Mutating a nanobody against a Campylobacterales protein-tyrosine-phosphatase

A phenylalanine in a surface loop, flanked by glycines and lying beside a glutamate-rich helix, marked the site addressed by a nanobody (VHH) designed against a protein-tyrosine-phosphatase from Campylobacterales. All structures and binding effects described here were computed, and none was tested by experiment.

Target sequence: MKSIIFVCLGNICRSSLAEGVANQRVKELGLNVKIESAGLSRYHNGEAPCALSQEIAKKHGLDISHQISQHTSEFDLGSFDLVVALDESNKKELLSMGLSNVKKLGDFGFGGKGVADLYYEPHKEEEVWEMVSVGVEKILEEMF

Starting binder: EVQLVESGGGLVQAGGSLRLSCVASGISISNSVMAWYRQPPGNERDWVATITRFLTFYADSVKGRFTVSRDNAKNTLYLQMNSLEPEDTATYYCWDDTRGIWGQGTLVTVSS

The two are predicted to dock like this:
Amino acid sequence: MKSIIFVCLGNICRSSLAEGVANQRVKELGLNVKIESAGLSRYHNGEAPCALSQEIAKKHGLDISHQISQHTSEFDLGSFDLVVALDESNKKELLSMGLSNVKKLGDFGFGGKGVADLYYEPHKEEEVWEMVSVGVEKILEEMF
Amino acid sequence: EVQLVESGGGLVQAGGSLRLSCVASGISISNSVMAWYRQPPGNERDWVATITRFLTFYADSVKGRFTVSRDNAKNTLYLQMNSLEPEDTATYYCWDDTRGIWGQGTLVTVSS
């Protein structure tokens, strides 16, 4: 079984959304893939996804309200087939931990562009949705 | 045969405008994720812009000056380049990200 983990800073706005989109697409395609998400900070541990990510997901028929933010220490990141960073800062931190299987979500169609953090840029929810949706589709296409 | 063919490059003064075209043949690009890249002399290819079915995305260096678009009836991708600067000098390439196909490139030279 293939495995993917999406990693951002807080695991409330970006990687939580990516997990939800990926799980929905995996189900639609009938794939057997383990999908997780985590944050590089413990600051939001235990919180549900941010309101804007829940709203944009719901607009597209996706319910992510049940997710709970988790720190990367809850996972053996090296055991995943792919670790997907949401921006360059996330990728640099993951590489500094000795990981070699790290890509940015933006590498999949957007020239490595970082996914905007809706916590700080709340007006970019449609942009974030589109990048995540296209990037997840491309990731799954390349893995299978 | 599948081909992407760019045109519209040339010499232009700083502050000027150009419109690049990329005509696709052998495939339809209407639902593709399409992009423009550029390769400055002696450098690697840099991402410029991406167009999906719904939205457009830009590198910070070109945002507000360049506009990517497509005309599905003509199976053509466009890049409108305004307020050109000498650092925009490069060979510009069309990229079908969905299929992994590059165009041949068109040279843009911006003189001061």

In the starting model, the binder's framework residue Trp47 and CDR2 residues Thr50, Thr52 and Phe57 gathered around that phenylalanine, target Phe110. CDR2 also met the helix around target Glu130, while Asp97 in CDR3 paired with target Lys138. Each trial introduced mutations into the best binder so far, called the reference.

In trial 1, F54K/R99N left the predicted hold on the target tighter than that of the starting design. In CDR2, Lys54 lay against target Glu130 as Phe54 had, and CDR3 position 99 made no lasting contact before or after. Removing an aromatic ring from beside a carboxylate may have helped, but the contacts did not reveal which mutation mattered. Both were carried forward.

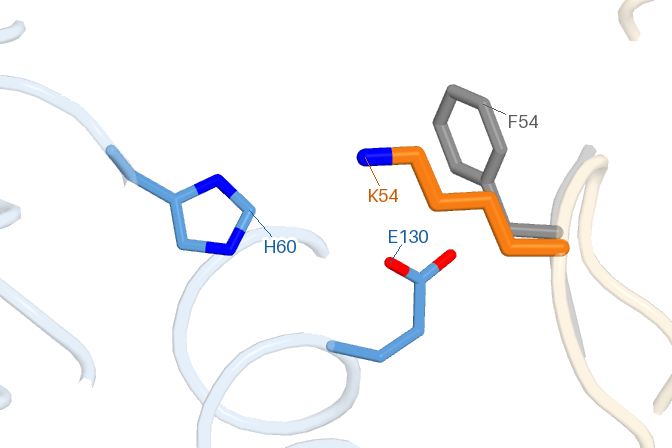
F54K near target His60 and Glu130, with the old side chain in gray, the new one in orange and target residues in blue. In every panel, a dashed line is a polar contact in that particular model; the description keeps to bonds found in a majority of the models.

The N31T variant of trial 2, set against the reference, was predicted to be a roughly equivalent binder. Neither asparagine nor threonine at this CDR1 position engaged the target steadily, so there was probably little to gain or lose. Asn31 stayed.

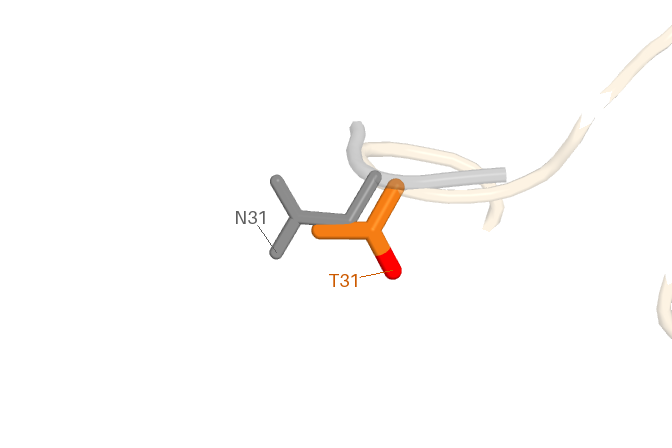
N31T, with no target residue near enough to be drawn.

In trial 3, the V33W/T50V variant's computed affinity decreased sharply. Binder Val33 had rested on target Val134, while binder Thr50 had touched target Phe110 and hydrogen-bonded to the backbone of Gly109. The variant could not be placed reliably on the target. Tryptophan may have been too bulky, and valine, though shaped like threonine, lacks its hydroxyl; either could account for the loss.

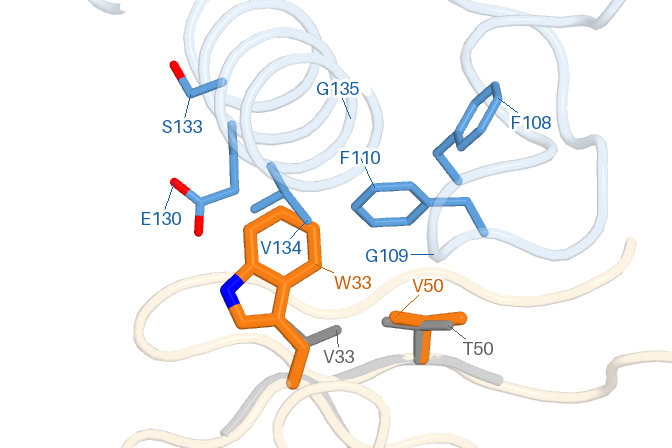
V33W/T50V laid onto the earlier design's pose, near target Gly109, Phe110 and Val134.

In trial 4, T56A/G100K was predicted to favor binding. Binder position 56 had no stable contact with either side chain, but in CDR3, Lys100 formed a salt bridge with target Glu142 where glycine had had no partner. Binder Val33 and Asp97 also gained packing against target Lys138. The added charge pair was the likeliest explanation, although it was not tested alone. This variant became the reference.

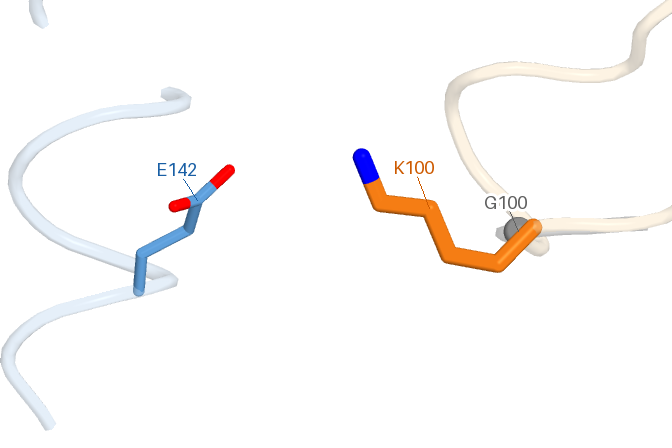
G100K beside target Glu142.

K54V/L55N, in trial 5, left the modeled hold much looser. Binder Val54 still touched target Glu130, and Asn55 added hydrogen bonds to that residue and a contact with Glu127. However, binder Thr52 lost its packing with target Phe110, and binder Trp47 with target Lys113, among other shifts. New hydrogen bonds must repay the cost of displacing water, and these may not have offset the disturbed packing.

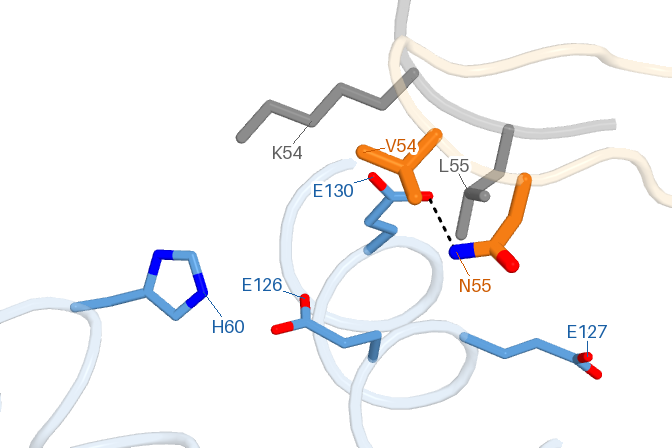
K54V/L55N with target His60, Glu126, Glu127 and Glu130.

The K54T/F57L variant of trial 6 was predicted to be a far weaker binder than the reference. Binder Thr54 hydrogen-bonded to target Glu130 in place of the lysine's packing. Binder Phe57 had spanned target Phe110, Lys113, Glu127, Glu130 and Met131; leucine no longer reached Glu130, and the backbone hydrogen bond from binder Tyr58 to target Lys113 disappeared. Leucine probably filled this space less well than a flat ring.

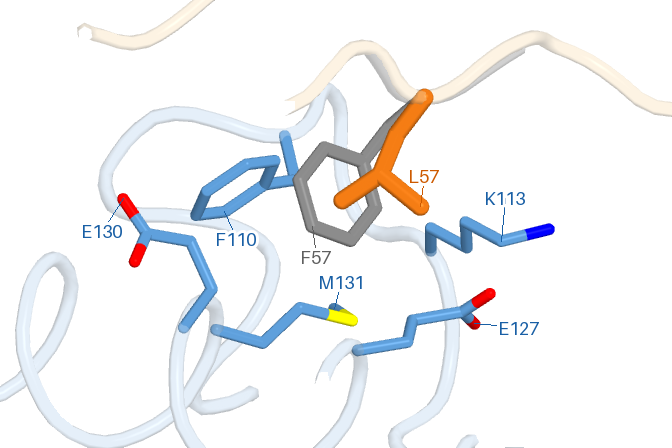
F57L among target Phe110, Lys113, Glu127, Glu130 and Met131.

In trial 7, the expected affinity of the T50A/Y58I variant fell steeply. Binder Ala50 lost the hydrogen bond to target Gly109 and only grazed Phe110, while binder Ile58 lacked the tyrosine's backbone bond to target Lys113. A new salt bridge from binder Asp60 to that lysine apparently could not make up for two lost ties to the loop.

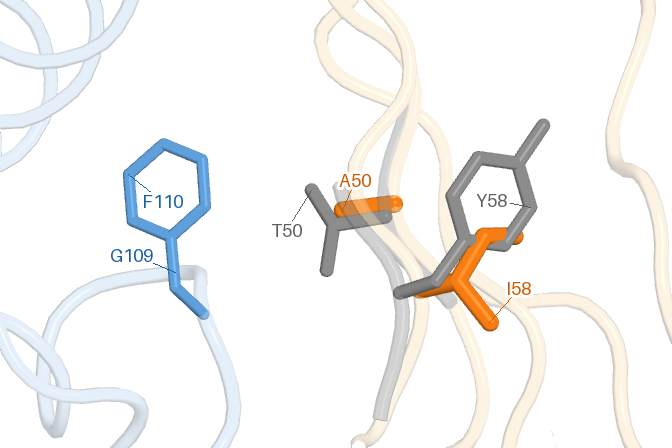
T50A/Y58I with target Gly109 and Phe110.

In trial 8, Y58Q/D97E disfavored binding in the model. Binder Glu97 preserved the salt bridge to target Lys138 and also reached Gly109. Binder Gln58, however, lost the backbone bond to target Lys113, and binder Val33 parted from target Lys138. Since glutamine has the same backbone atoms as tyrosine, the ring may have served to position the strand.

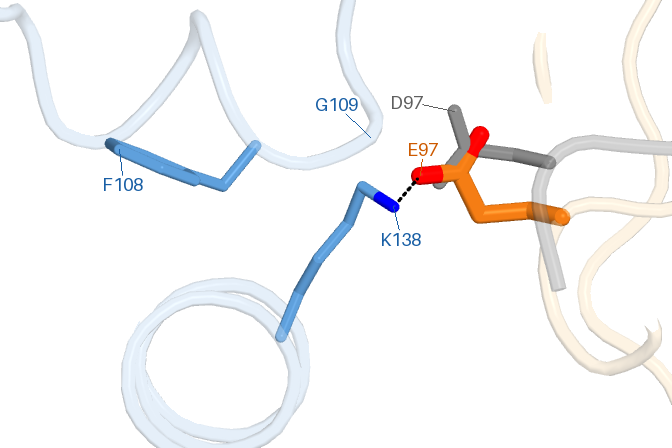
D97E with target Phe108, Gly109 and Lys138.

T50D alone, in trial 9, made the predicted hold far looser, and no dependable binding arrangement emerged. Binder Thr50 had offered both a hydroxyl to the target's Gly109 backbone and a small packing surface to Phe110. A charged aspartate cannot donate a side-chain hydrogen bond and would probably be costly to bury beside an aromatic ring.

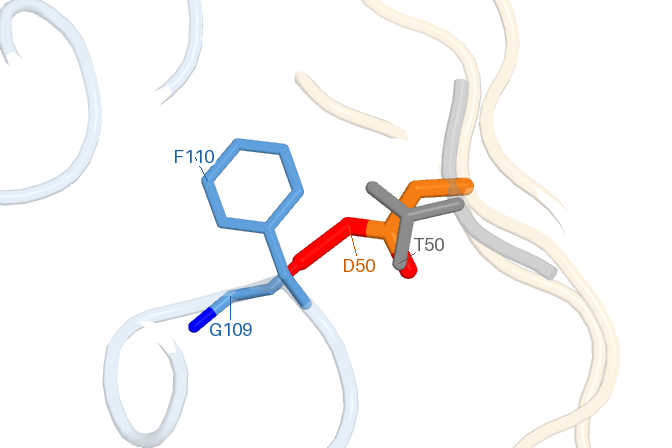
T50D beside target Gly109 and Phe110.

Set against the reference, the K54A/N99S variant of trial 10 was a weaker binder by prediction. Binder Ala54 still met target Glu130, and binder position 99 remained without a steady partner. Among several changes elsewhere, binder Thr52 lost its packing against target Glu130 and binder Tyr58 its bond to target Lys113. This suggested a shift in seating that neither mutation's own contacts explained.

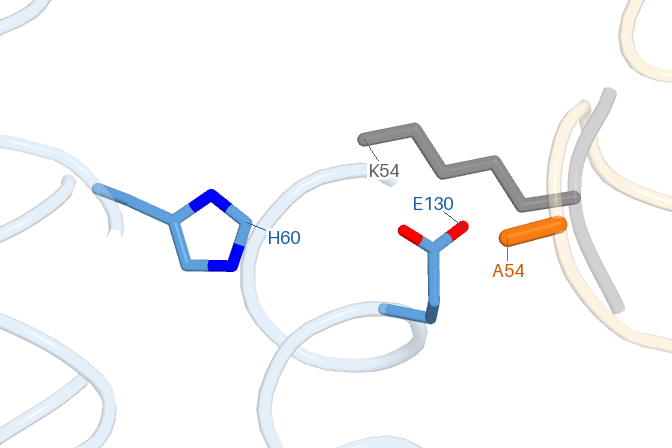
K54A near target His60 and Glu130.

In trial 11, the T52Y/K54H variant's modeled affinity decreased greatly, and its position on the target became uncertain. Binder Thr52 had fitted among target Phe110, Glu130 and Val134, hydrogen-bonding to the glutamate that binder Lys54 also touched. Tyrosine was plausibly too large for this niche, though the histidine may have contributed.

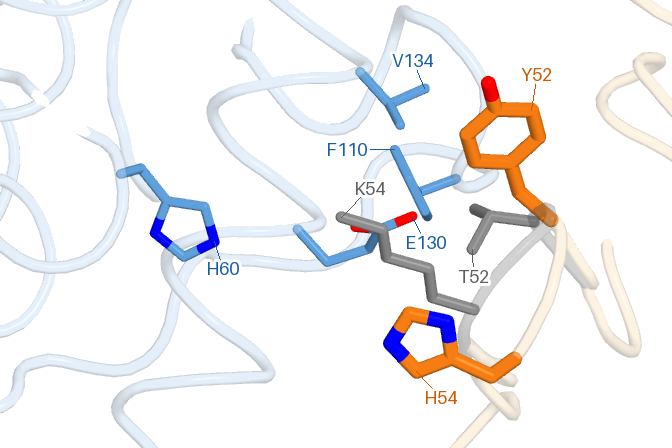
T52Y/K54H laid onto the earlier design's pose, with target His60, Phe110, Glu130 and Val134.

F57Y/T98I, in trial 12, was computed to disfavor binding strongly and yielded no trustworthy complex. Binder Thr98 had only brushed target Lys138, whereas binder Phe57 had been nestled between loop and helix. An added hydroxyl may have found no room there, but its effect could not be separated from that of the isoleucine.

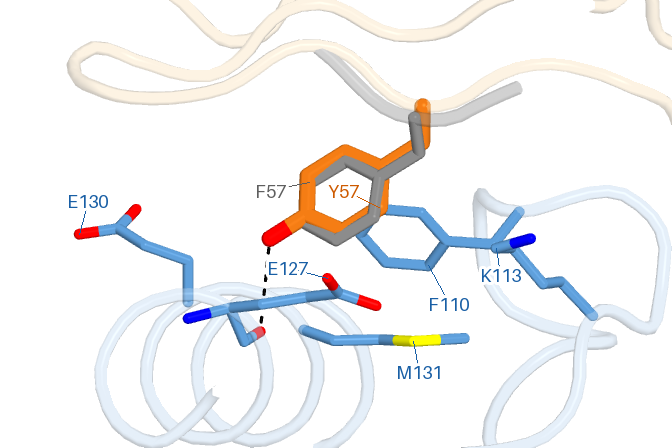
F57Y among target Phe110, Lys113, Glu127, Glu130 and Met131.

In trial 13, T98W left the expected hold much looser. The threonine's light touch on target Lys138 gave way to no stable contact, and binder Val33 and Tyr58 lost their links to target Lys138 and Lys113, respectively. The large ring seemed to unsettle the interface while adding nothing to it.

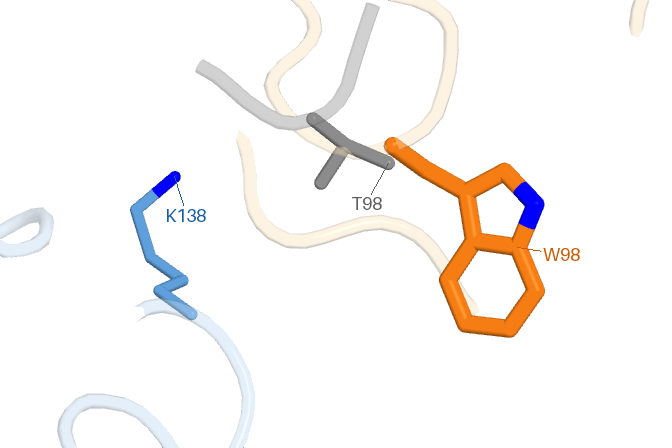
T98W near target Lys138.

The K54R/F57Y variant of trial 14 was predicted to bind far more weakly than the reference. Arginine kept the binder's positive charge beside target Glu130, but the complex was too uncertain for new contacts to be read. F57Y was shared with trial 12, which cast further suspicion on the hydroxyl without isolating it.

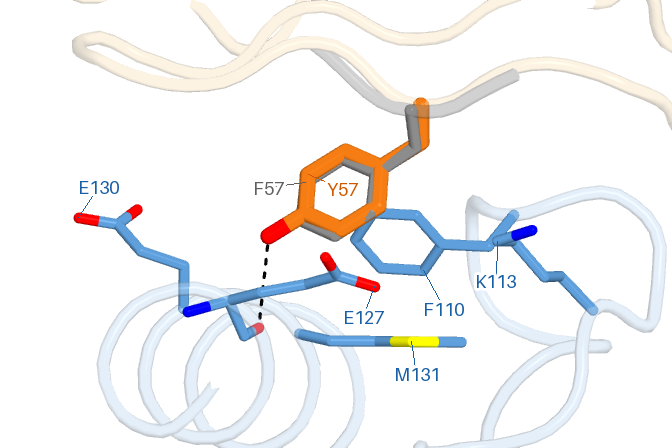
F57Y with target Phe110, Lys113, Glu127, Glu130 and Met131.

In trial 15, the T52D variant's computed affinity dropped severely, and the model gave no reliable placement. Threonine's hydroxyl had bonded to target Glu130. Aspartate would instead bring a negative charge against that carboxylate, next to the target's nonpolar Phe110 and Val134, so repulsion and poor solvation were likely causes.

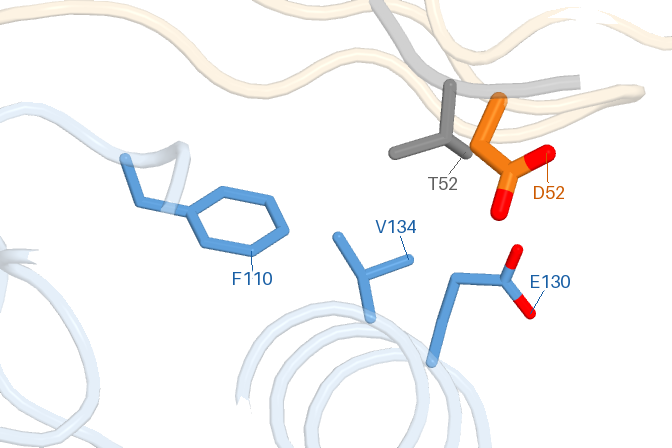
T52D with target Phe110, Glu130 and Val134.

F57T, in trial 16, heavily disfavored predicted binding. Binder Thr57 still touched target Phe110 and Glu127 but fell short of Lys113, Glu130 and Met131. This single mutation tied the loss directly to position 57, where the breadth of the phenyl ring appeared necessary to fill the space between loop and helix.

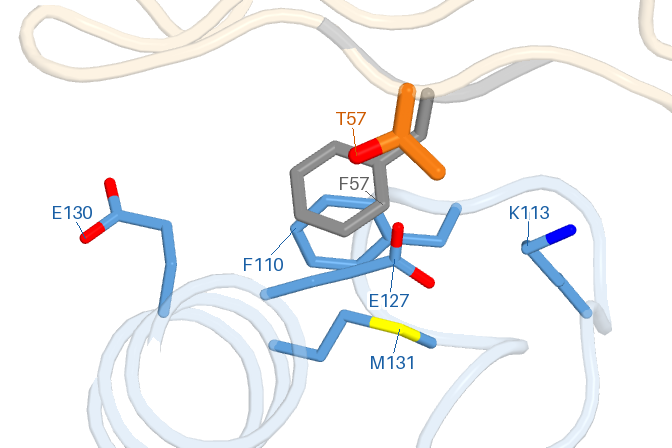
F57T among target Phe110, Lys113, Glu127, Glu130 and Met131.

In trial 17, T98D tightened the predicted hold relative to the reference, which was still the design from trial 4. Where threonine had scarcely reached target Lys138, binder Asp98 formed a salt bridge alongside that of Asp97. A lysine's ammonium group can engage more than one carboxylate, which probably explained the gain. The mutation was carried forward.

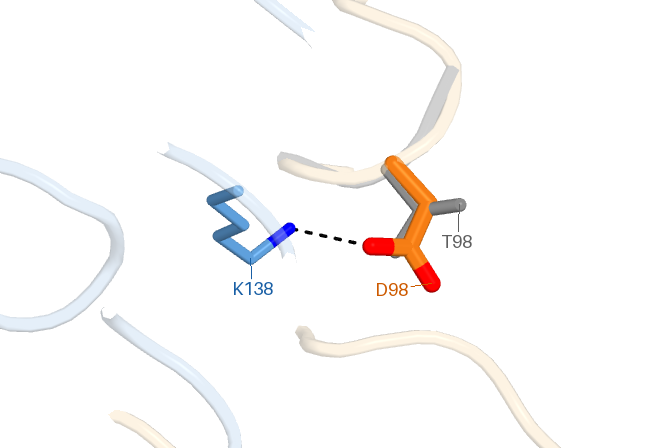
T98D beside target Lys138.

Set against this new reference, the K54A variant of trial 18 was predicted to be about as strong a binder. Alanine retained only a glancing contact with target Glu130, so the lysine's charge and packing apparently contributed little. This hinted that N99S had mattered in trial 10, although the backgrounds differed. Binder Lys54 was retained.

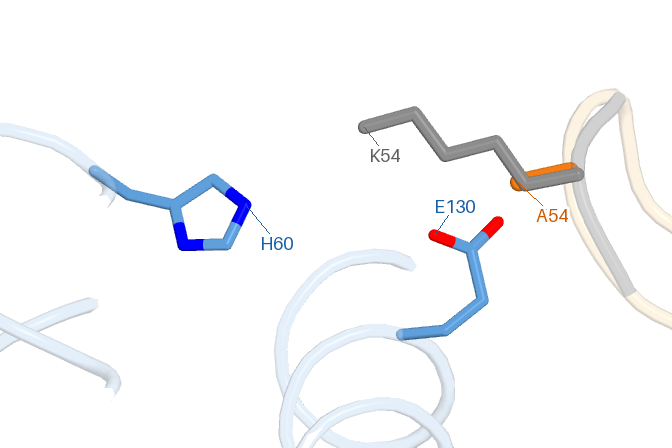
K54A with target His60 and Glu130.

The best design overall was that of trial 17, carrying F54K/T56A/T98D/R99N/G100K. It was predicted to bind far better than the starting nanobody, and its interface was modeled with confidence.

Final binder: EVQLVESGGGLVQAGGSLRLSCVASGISISNSVMAWYRQPPGNERDWVATITRKLAFYADSVKGRFTVSRDNAKNTLYLQMNSLEPEDTATYYCWDDDNKIWGQGTLVTVSS

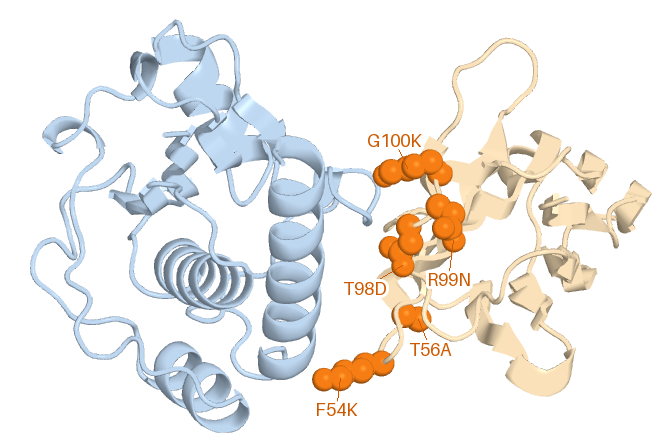
The whole final complex, with the target in pale blue, the binder in pale orange and side chains that differ from the start as orange spheres.

For this target, the predictions favored a closely fitted core around its Phe110. On the binder, that meant small hydroxyl-bearing threonines at positions 50 and 52, bonded to the target's Gly109 backbone and Glu130, and a phenylalanine at 57 spanning loop and helix. Binder Trp47 and the backbone of Tyr58 added contacts with the loop. At the edge of the site, the predictions favored complementary charges in CDR3: aspartates at 97 and 98 for target Lys138, and probably lysine at 100 for target Glu142. Binder position 54 accepted either lysine or alanine.

The clearest things to avoid in the binder were aspartate at 50 or 52, a small side chain at 57 and a bulky one at 98. Paired mutations also argued, less directly, against enlarging 33 or 52, removing the hydroxyl at 50, placing leucine or tyrosine at 57, and replacing Leu55 or Tyr58. The designs with the best predicted binding left the core intact and added salt bridges beside it.